The target is Regulator of ribonuclease activity B from Aeromonas hydrophila subsp. hydrophila.

Target sequence: MSLDMQEWREETTAIVNELLADGSNPDLEYEIEHHFACQDFDLLEKAAVDLFKAGFEVTDAEEMELDDGATIFCFDATTECKLDIETIVADIAKMLPILEKYGVDYDGWGTYFQE

Starting binder sequence: SESERVLRRLARRITGLLEIVLAAISEEDARQLIEFVAEVMDPGNTVEDVKRIFEENRLLIRAVRFSLSAEEARTFRALIQSLKTFIVKQARSQ

The predicted pose of the binder on its target:
């Protein structure tokens, strides 16, 4: 079962608070990297197109093989914003309906620390 | 110094998160993940070095992710984020 918006809000809050507590500069803009995966290349590609149309920068899909021989396809979407919980949560809220439409997994987000 | 104190806290957090993840994955993935974490935490790295190390290991990172439950995946994301913080903090403390 995938996480819901409240669960993603809680994780985003924890990540942002930890970054700020570790000394991240709150006045800078960060590249926020969101991670996606799907076993079906065509569905993943359709999701990437819809994310691009929604205004997100997207990477090319990459293929990988899991230990059991299953194939999975992955790509990222990036945004630039301050470490602001509501901004990041709003972006996730835009993404989830698109991902649910095509059955694409959302693997969360991360960013590099900046002082 | 405050920077050294932050780095020690991050290293302890990384160690704790790593132990949880290692218990949930295959022995082969565990060995590779340990090597990856050790490579990232090498004090000789620049930020550019570590970004390259992440890029070179992105398939390992995803393979580990896909062997985890949703709750375990949250722990793994915290580990990866802590490593991304550690490398920048360490590079600037040199």
């Amino acid at each position: 079962m995938s996480l819901d918006m409240q669960e993603w809000r809680e994780e985003t809050t924890a990540i942002v608070n930890e970054l700020l507590a570790d000394g991240s500069n709150p006045d800078l803009e960060y590249e926020i990297e969101h991670h996606f995966a799907c076993q079906d290349f065509d569905l993943l590609e359709k999701a990437a197109v819809d994310l691009f149309k929604a205004g997100f920068e997207v990477t090319d899909a990459e293929e990988m093989e899991l230990d059991d021989g299953a194939t999975i396809f992955c790509f990222d979407a990036t945004t630039e914003c301050k470490l602001d919980i509501e901004t990041i949560v709003a972006d996730i809220a835009k993404m989830l309906p698109i991902l649910e439409k095509y059955g694409v997994d959302y693997d969360g987000w991360g960013t590099y620390f900046q002082e | 110094s405050e920077s050294e104190r932050v780095l020690r806290r991050l290293a302890r957090r990384i160690t704790g998160l790593l132990e949880i993840v290692l218990a949930a994955i295959s022995e082969e993935d565990a060995r590779q993940l340990i090597e990856f974490v050790a490579e990232v935490m090498d004090p000789g790295n620049t930020v550019e070095d570590v970004k390259r190390i992440f890029e070179e290991n992105r398939l390992l990172i995803r393979a580990v992710r896909f062997s985890l439950s949703a709750e375990e995946a949250r722990t793994f994301r915290a580990l990866i984020q802590s490593l991304k913080t550690f490398i920048v903090k360490q590079a600037r403390s040199q």

All structures here are modeled, so every effect on binding is a prediction, not a measurement.

## Variant 1

Would you expect histidine in place of Leu10, leucine in place of Gln81 and tyrosine in place of Lys84 to loosen the binder's hold? On the target, these residues respectively graze Asp22, contact Ile15 and the Thr111 backbone, and salt-bridge Glu33 beside Tyr112.

Prediction: Yes, it loosens greatly. No reliable pose emerges, possibly because polar anchors are lost. The start remains the incumbent.

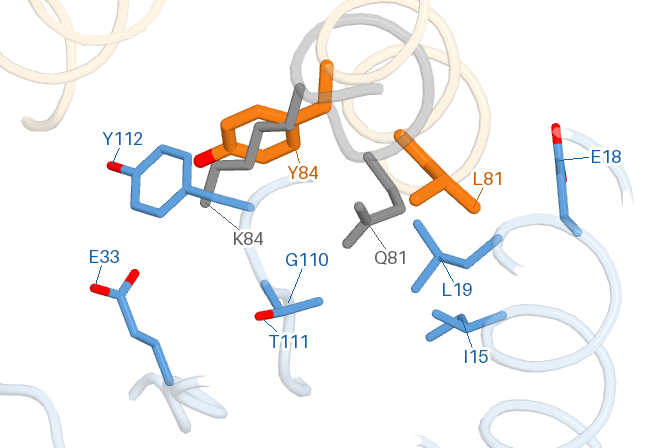
Binder Leu81 and Tyr84 near target Ile15, Glu33 and Tyr112, with old side chains gray, new ones orange and target residues blue. Throughout, dashed lines are the polar contacts of just the one model drawn; the text counts only contacts that most of the models share.

## Variant 2

Is it worth putting phenylalanine in place of Lys51, histidine in place of Arg77 and methionine in place of Lys84? Both binder lysines touch target Tyr112, while Arg77 and Lys84 pair with target Glu11 and Glu33.

Prediction: Probably not; binding falls sharply. The pose is again uncertain, and removing positive charge from an acidic interface may be why.

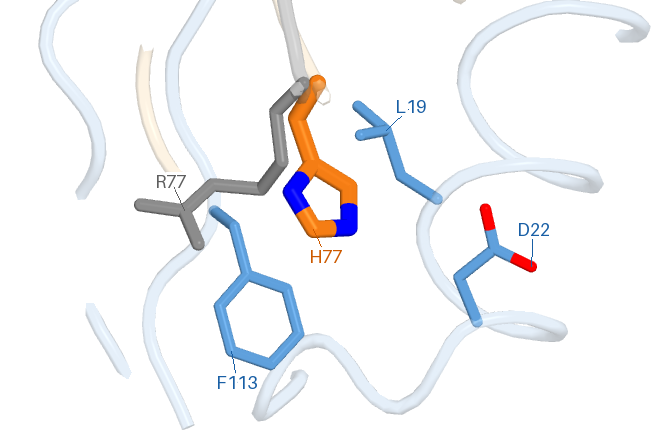
Binder His77 near target Leu19, Asp22 and Phe113, with the old binder overlaid.

## Variant 3

Are asparagine in place of Arg74, methionine in place of Arg77 and lysine in place of Arg92 likely to harm binding? The first two arginines meet target Glu11, and the third pairs with target Glu115.

Prediction: Yes, likely harmful. The binder shifts, bringing Asn74 and Met77 against target Tyr112 and leaving Lys92 unpartnered. The lost Glu11 salt bridge may help set the original orientation.

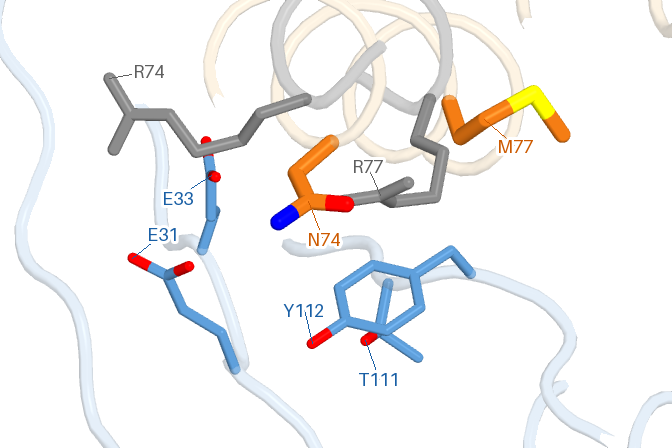
Binder Met77 and Asn74 near target Tyr112, with the old binder overlaid.

## Variant 4

Should histidine in place of Arg58, valine in place of Arg62 and tyrosine in place of Arg92 leave binding intact, or change it? These arginines form salt bridges with target Glu62, Asp76 and Glu115, respectively.

Prediction: Leave it about intact, so the incumbent stays. His58 hydrogen-bonds to target Glu62, while Val62 and Tyr92 rest against target Cys74 and Glu115. These salt bridges seem replaceable.

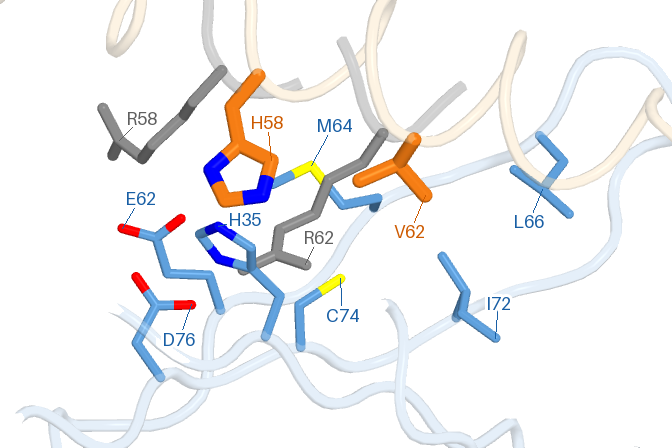
Binder Val62 and His58 near target Glu62, Cys74 and Asp76.

## Variant 5

With histidine in place of Phe66, leucine in place of Lys89 and leucine in place of Arg92, is binding tightened or loosened? Binder Phe66 sits against target Ala37, Leu66, Ile72 and Cys74; the other two pair with target Glu115.

Prediction: Tightened, by the look of it, and this becomes the incumbent. His66 keeps most of that packing and hydrogen-bonds to target Asp107, while both leucines cover target Phe113. Either the polar bond or the nonpolar cover could explain the gain.

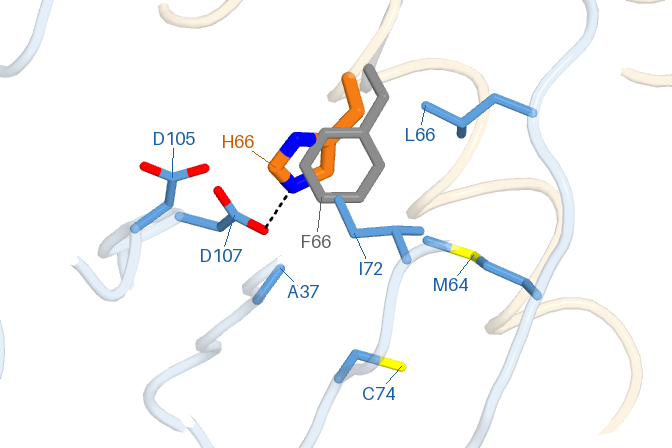
Binder His66 near target Ala37, Ile72 and Asp107.

## Variant 6

Would you expect lysine in place of Val6, phenylalanine in place of Leu59 and leucine in place of Thr85 to loosen the hold? Val6 and Thr85 touch target Asp22, Thr85 also meets target Phe113, and Leu59 touches target Met64.

Prediction: Yes, it loosens greatly. Lys6 bonds to the target's Asp22 backbone, and Phe59 and Leu85 reach target Glu62 and Leu19, but packing elsewhere slips. Larger side chains may disturb the fit, though the contacts leave so large a loss unexplained.

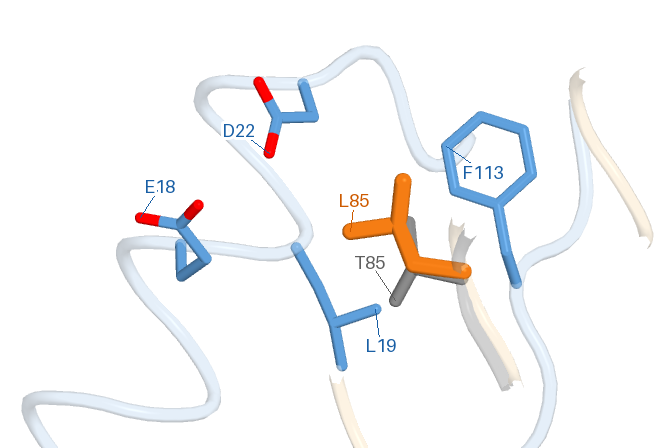
Binder Leu85 near target Leu19, Asp22 and Phe113.

## Variant 7

Is it worth trying arginine in place of Leu10, leucine in place of Arg62 and leucine in place of Arg65? Leu10 touches target Asp22, and the helix 3 arginines pair with target Asp76 and Asp107.

Prediction: Probably not; binding drops steeply. In a different pose, Arg10 bonds to the target backbone at Asp107 and Trp109, and neither new leucine holds contact. Since variant 4 tolerates losing Arg62, the other changes are likelier causes.

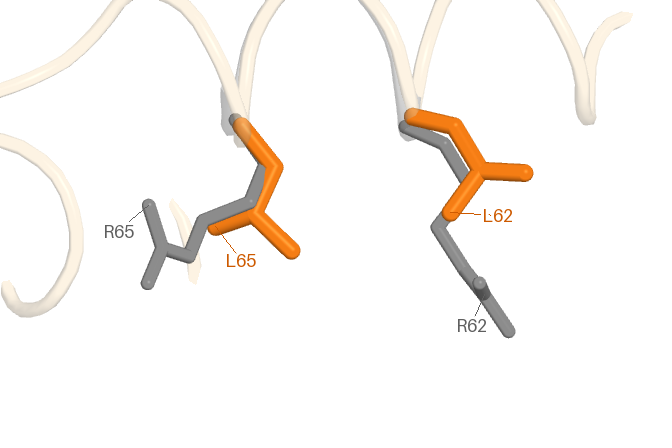
Binder Leu62 and Leu65 with the old binder overlaid and no target residue close enough to draw.

## Variant 8

Are lysine in place of Arg9, aspartate in place of Asn57 and phenylalanine in place of His66 likely to be harmful? Arg9 pairs with target Asp22, Asn57 has no lasting contact, and His66 bonds to target Asp107.

Prediction: Yes, likely harmful. Lys9 keeps the salt bridge, while Phe66 loses the hydrogen bond. Asp57 finds no partner, but its negative charge may be unwelcome near this acidic target.

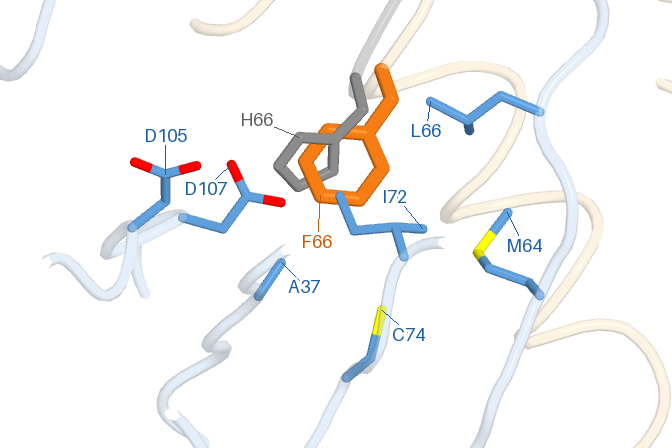
Binder Phe66 near target Ala37, Ile72 and Asp107.

## Variant 9

Should isoleucine in place of Val6, alanine in place of Val37 and lysine in place of Arg74 preserve binding or alter it? Val6 touches target Asp22, Val37 has no stable target contact, and Arg74 pairs with target Glu11.

Prediction: Roughly preserve it. Ile6 keeps its contact, Ala37 makes none, and Lys74 only brushes target Glu11, suggesting that this salt bridge is dispensable.

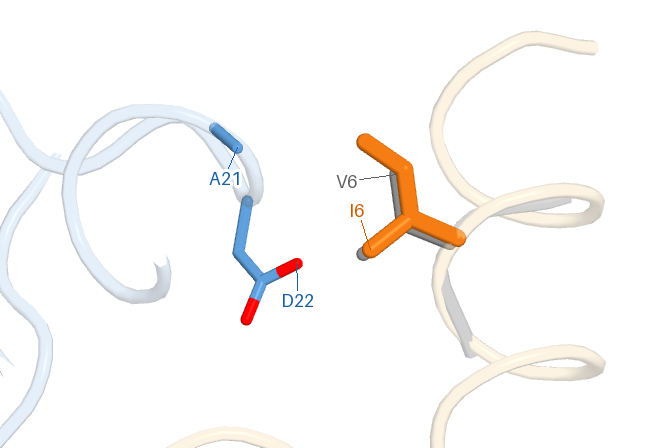
Binder Ile6 near target Ala21 and Asp22.

## Variant 10

With asparagine in place of Asp29, phenylalanine in place of Lys84 and isoleucine in place of Val88, does binding tighten or loosen? Asp29 lies near target Asp67, Lys84 pairs with target Glu33, and Val88 touches target Tyr112 and Phe113.

Prediction: It appears to loosen greatly. Asn29 bonds to target Asp67 and Ile88 retains target Phe113. Phe84 still meets target Tyr112 but cannot form a salt bridge. Every variant replacing Lys84 fares far worse, which implicates its charge without isolating it.

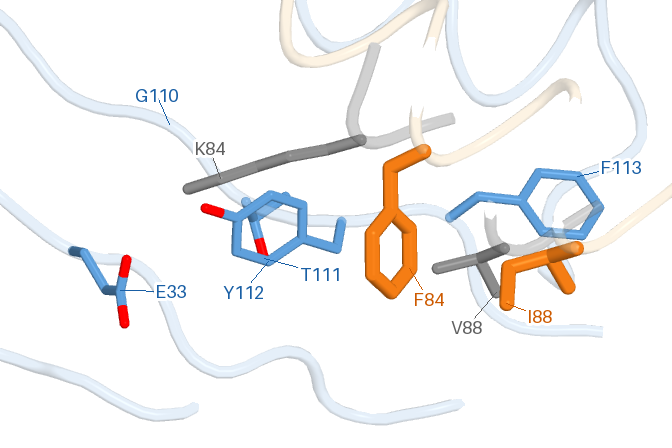
Binder Phe84 and Ile88 near target Glu33, Tyr112 and Phe113.

## Variant 11

Would you expect isoleucine in place of Leu10, asparagine in place of Leu59 and asparagine in place of Ser69 to loosen the hold? The leucines touch target Asp22 and Met64, respectively; Ser69, in a loop, has no regular partner.

Prediction: No, it tightens slightly, and all three changes carry forward. Ile10 and Asn59 keep those contacts, and Asn69 grazes target Met1. The gain may be indirect, as binder Arg9 and Arg13 add contacts with target Ala21, Glu18 and Asp22.

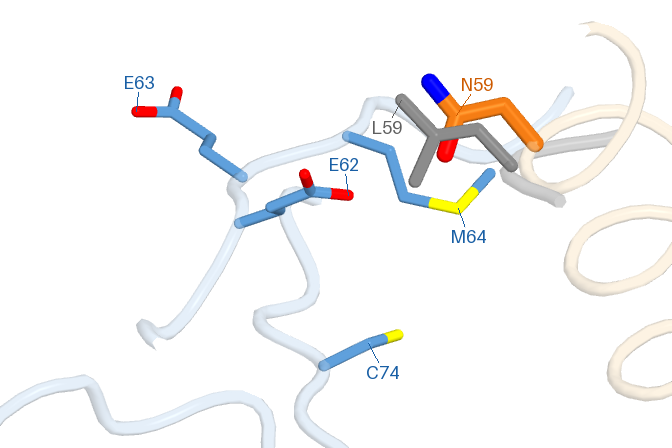
Binder Asn59 near target Glu62 and Met64.

## Variant 12

Is it worth putting lysine in place of Arg13, valine in place of Asn69 and histidine in place of Gln81? On the target, these respectively pair with Glu18 and Asp22, graze Met1, and contact Ile15 and the Thr111 backbone.

Prediction: Not for binding; little change is expected. Lys13 keeps only target Glu18, Val69 settles against target Met1, and His81 bonds to the target's Trp109 backbone. Gains and losses may cancel.

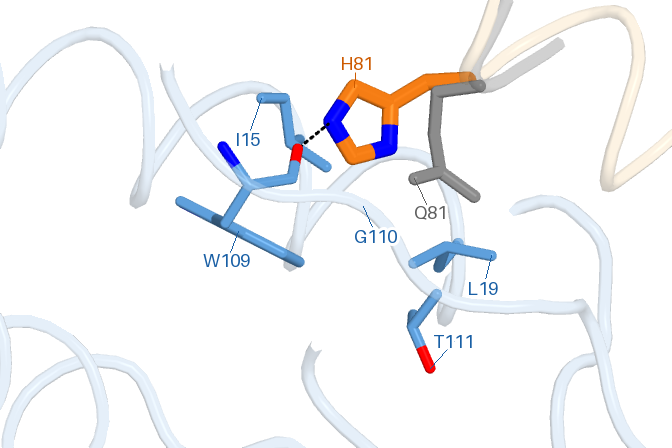
Binder His81 near target Ile15, Trp109 and Thr111.

## Variant 13

Are leucine in place of Asp29, lysine in place of Asp42 and glycine in place of Ile87 likely to harm binding? Asp29 faces the like charge of target Asp67; the others have no lasting target contact.

Prediction: No, likely beneficial, making this the incumbent. Leu29 rests against target Asp67, while Lys42 and Gly87 stay out of contact. Binder Ser26 and Phe54 also engage target Asp67 and Tyr112. Reduced charge repulsion is a plausible reason.

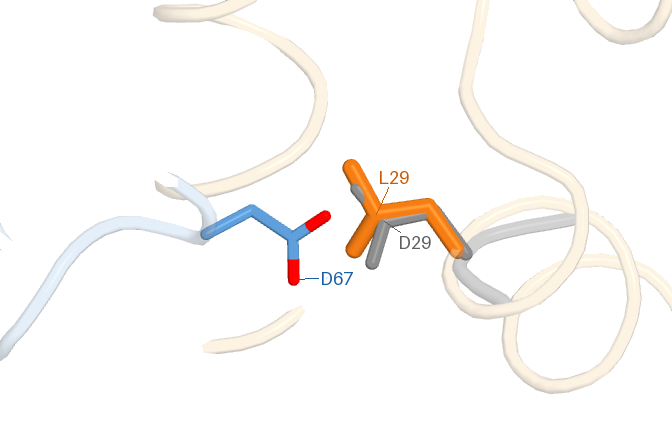
Binder Leu29 near target Asp67.

## Variant 14

Should arginine in place of Leu29, proline in place of His66 and lysine in place of Thr85 leave binding intact, or change it? Their target partners include Asp67 for Leu29, Asp107 for His66, and Asp22 and Phe113 for Thr85.

Prediction: Leave it about intact. Arg29 pairs with target Asp67, and Lys85 with target Glu18 and Asp22, but Pro66 touches only target Leu66. New salt bridges may offset lost contacts.

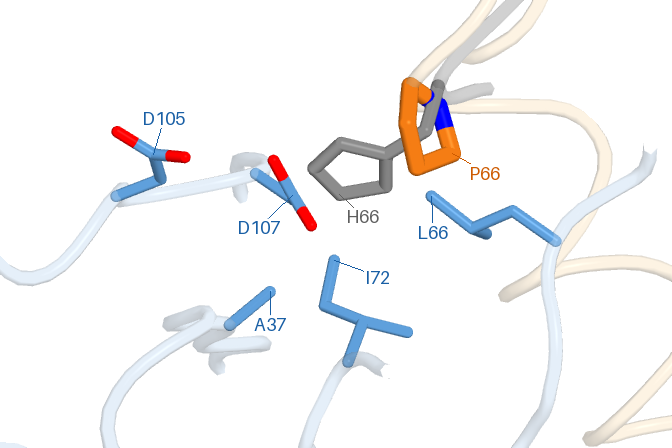
Binder Pro66 near target Leu66, Ile72 and Asp107.

## Variant 15

With proline in place of Glu27, aspartate in place of Glu71 and lysine in place of Arg74, is binding tightened or loosened? Only Arg74 has a consistent partner, target Glu11.

Prediction: Seemingly neither. Pro27 and Asp71 remain unpartnered, and Lys74 just skims target Glu11. Binder Arg77 may hold that glutamate well enough alone.

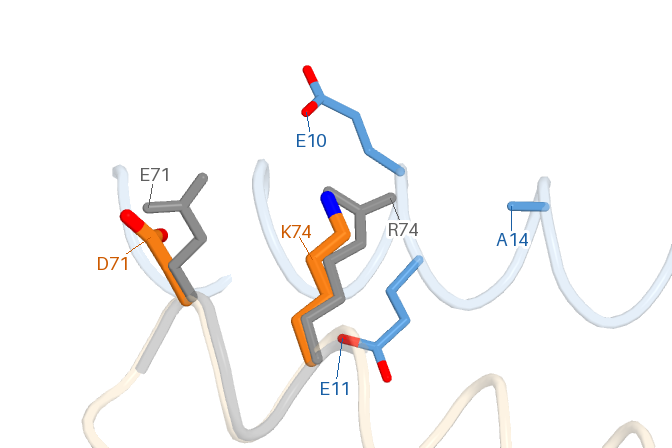
Binder Lys74 and Asp71 near target Glu10, Glu11 and Ala14.

## Variant 16

Would you expect lysine in place of Arg9, isoleucine in place of Thr85 and arginine in place of Leu92 to loosen the hold? Arg9 engages target Ala21 and Asp22, Thr85 touches target Asp22 and Phe113, and Leu92 meets target Phe113 and Glu115.

Prediction: No, the hold is essentially unchanged. Lys9 keeps the salt bridge, Ile85 adds target Leu19, and Arg92 only brushes target Glu115. Nonpolar character at binder position 85 therefore seems insufficient to explain variant 6.

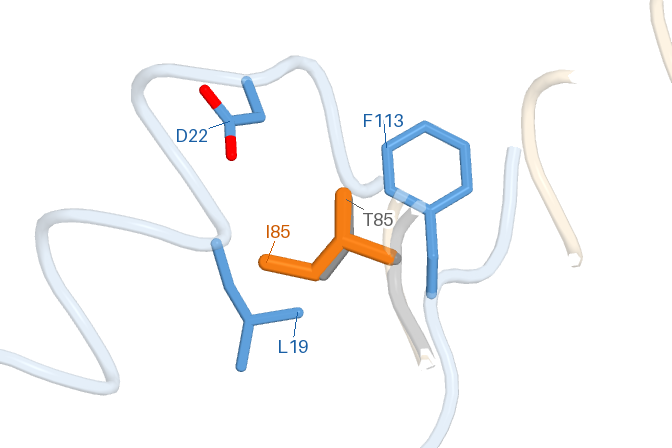
Binder Ile85 near target Leu19, Asp22 and Phe113.

## Variant 17

Are isoleucine in place of Val6, methionine in place of Phe54 and lysine in place of Arg74 worthwhile? The current residues contact target Asp22, Tyr112 and Glu11, respectively.

Prediction: Not for binding, which stays about level. Each replacement keeps its partner, although Lys74 lacks the salt bridge. Similar chemistry apparently suffices here.

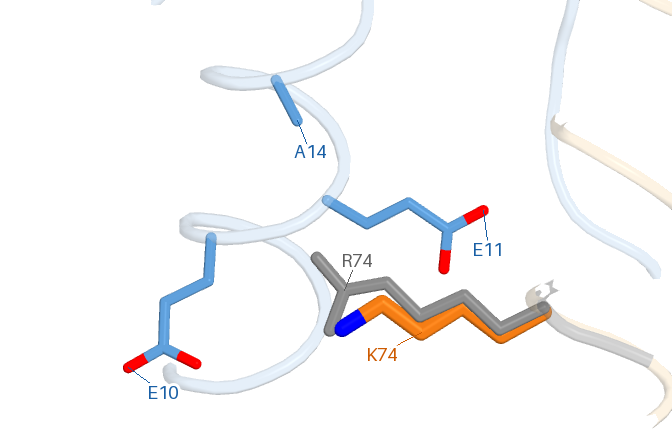
Binder Lys74 near target Glu10, Glu11 and Ala14.

## Variant 18

Are phenylalanine in place of His66, isoleucine in place of Val88 and alanine in place of Leu92 likely to be harmful? His66 bonds to target Asp107, while the other two flank target Phe113.

Prediction: No, likely neutral. Phe66 trades the hydrogen bond for packing against target Cys74, Ile88 keeps its contacts, and Ala92 only grazes target Glu115. This cautions against crediting histidine alone in variant 5, or blaming phenylalanine alone in variant 8.

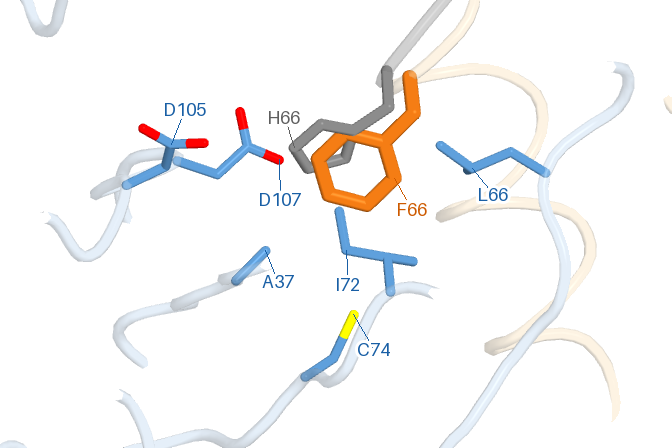
Binder Phe66 near target Ile72, Cys74 and Asp107.

## Variant 19

Should asparagine in place of Arg13, arginine in place of His66 and asparagine in place of Ser82 preserve binding or alter it? Arg13 pairs with target Glu18 and Asp22, His66 bonds to target Asp107, and Ser82 skims target Glu18.

Prediction: Roughly preserve it. Both asparagines hydrogen-bond to target Glu18, and Arg66 pairs with target Asp105 and Asp107 as binder Arg65 loses its salt bridge. The exchange appears about even.

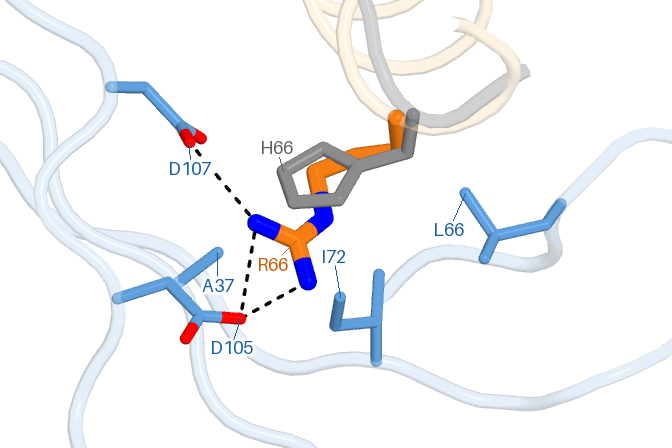
Binder Arg66 near target Asp105 and Asp107.

## What the predictions favor

Variant 13 is the best design, predicted to bind far better than the start. It combines the changes of variants 5, 11 and 13.

Final binder sequence: SESERVLRRIARRITGLLEIVLAAISEELARQLIEFVAEVMKPGNTVEDVKRIFEENRNLIRAVRHSLNAEEARTFRALIQSLKTFGVLQALSQ

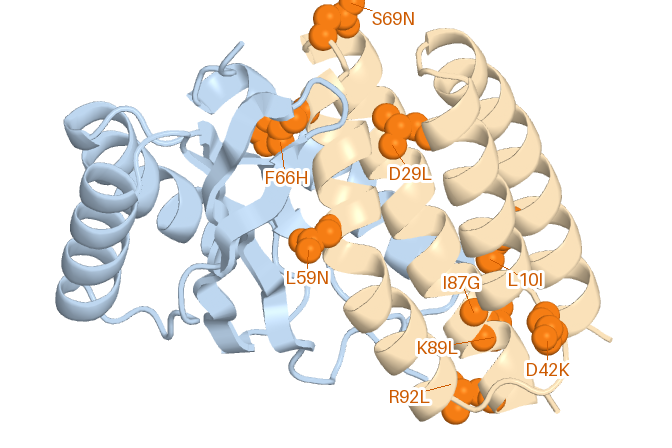
The final complex, with the target pale blue, the binder pale orange and side chains that differ from the start as orange spheres.

The predictions favor positive side chains facing this acidic target. Binder Lys84, paired with target Glu33, has the strongest case, followed by Arg77 at target Glu11 and, less certainly, Arg65 near target Asp107. Because changes come in groups, each assignment is an inference.

Around these anchors, the models favor nonpolar binder residues at 88 and 89 against target Phe113, hydrogen-bond donors at 9 and 13 facing target Asp22 and Glu18, and leucine or arginine at 29 beside target Asp67. Histidine suits binder position 66, where a nonpolar patch meets aspartates, though that position tolerates alternatives, as do 58, 74 and 92.

The predictions discourage stripping the anchors of charge, setting acid against acid, and enlarging binder positions 6, 59 and 85 together.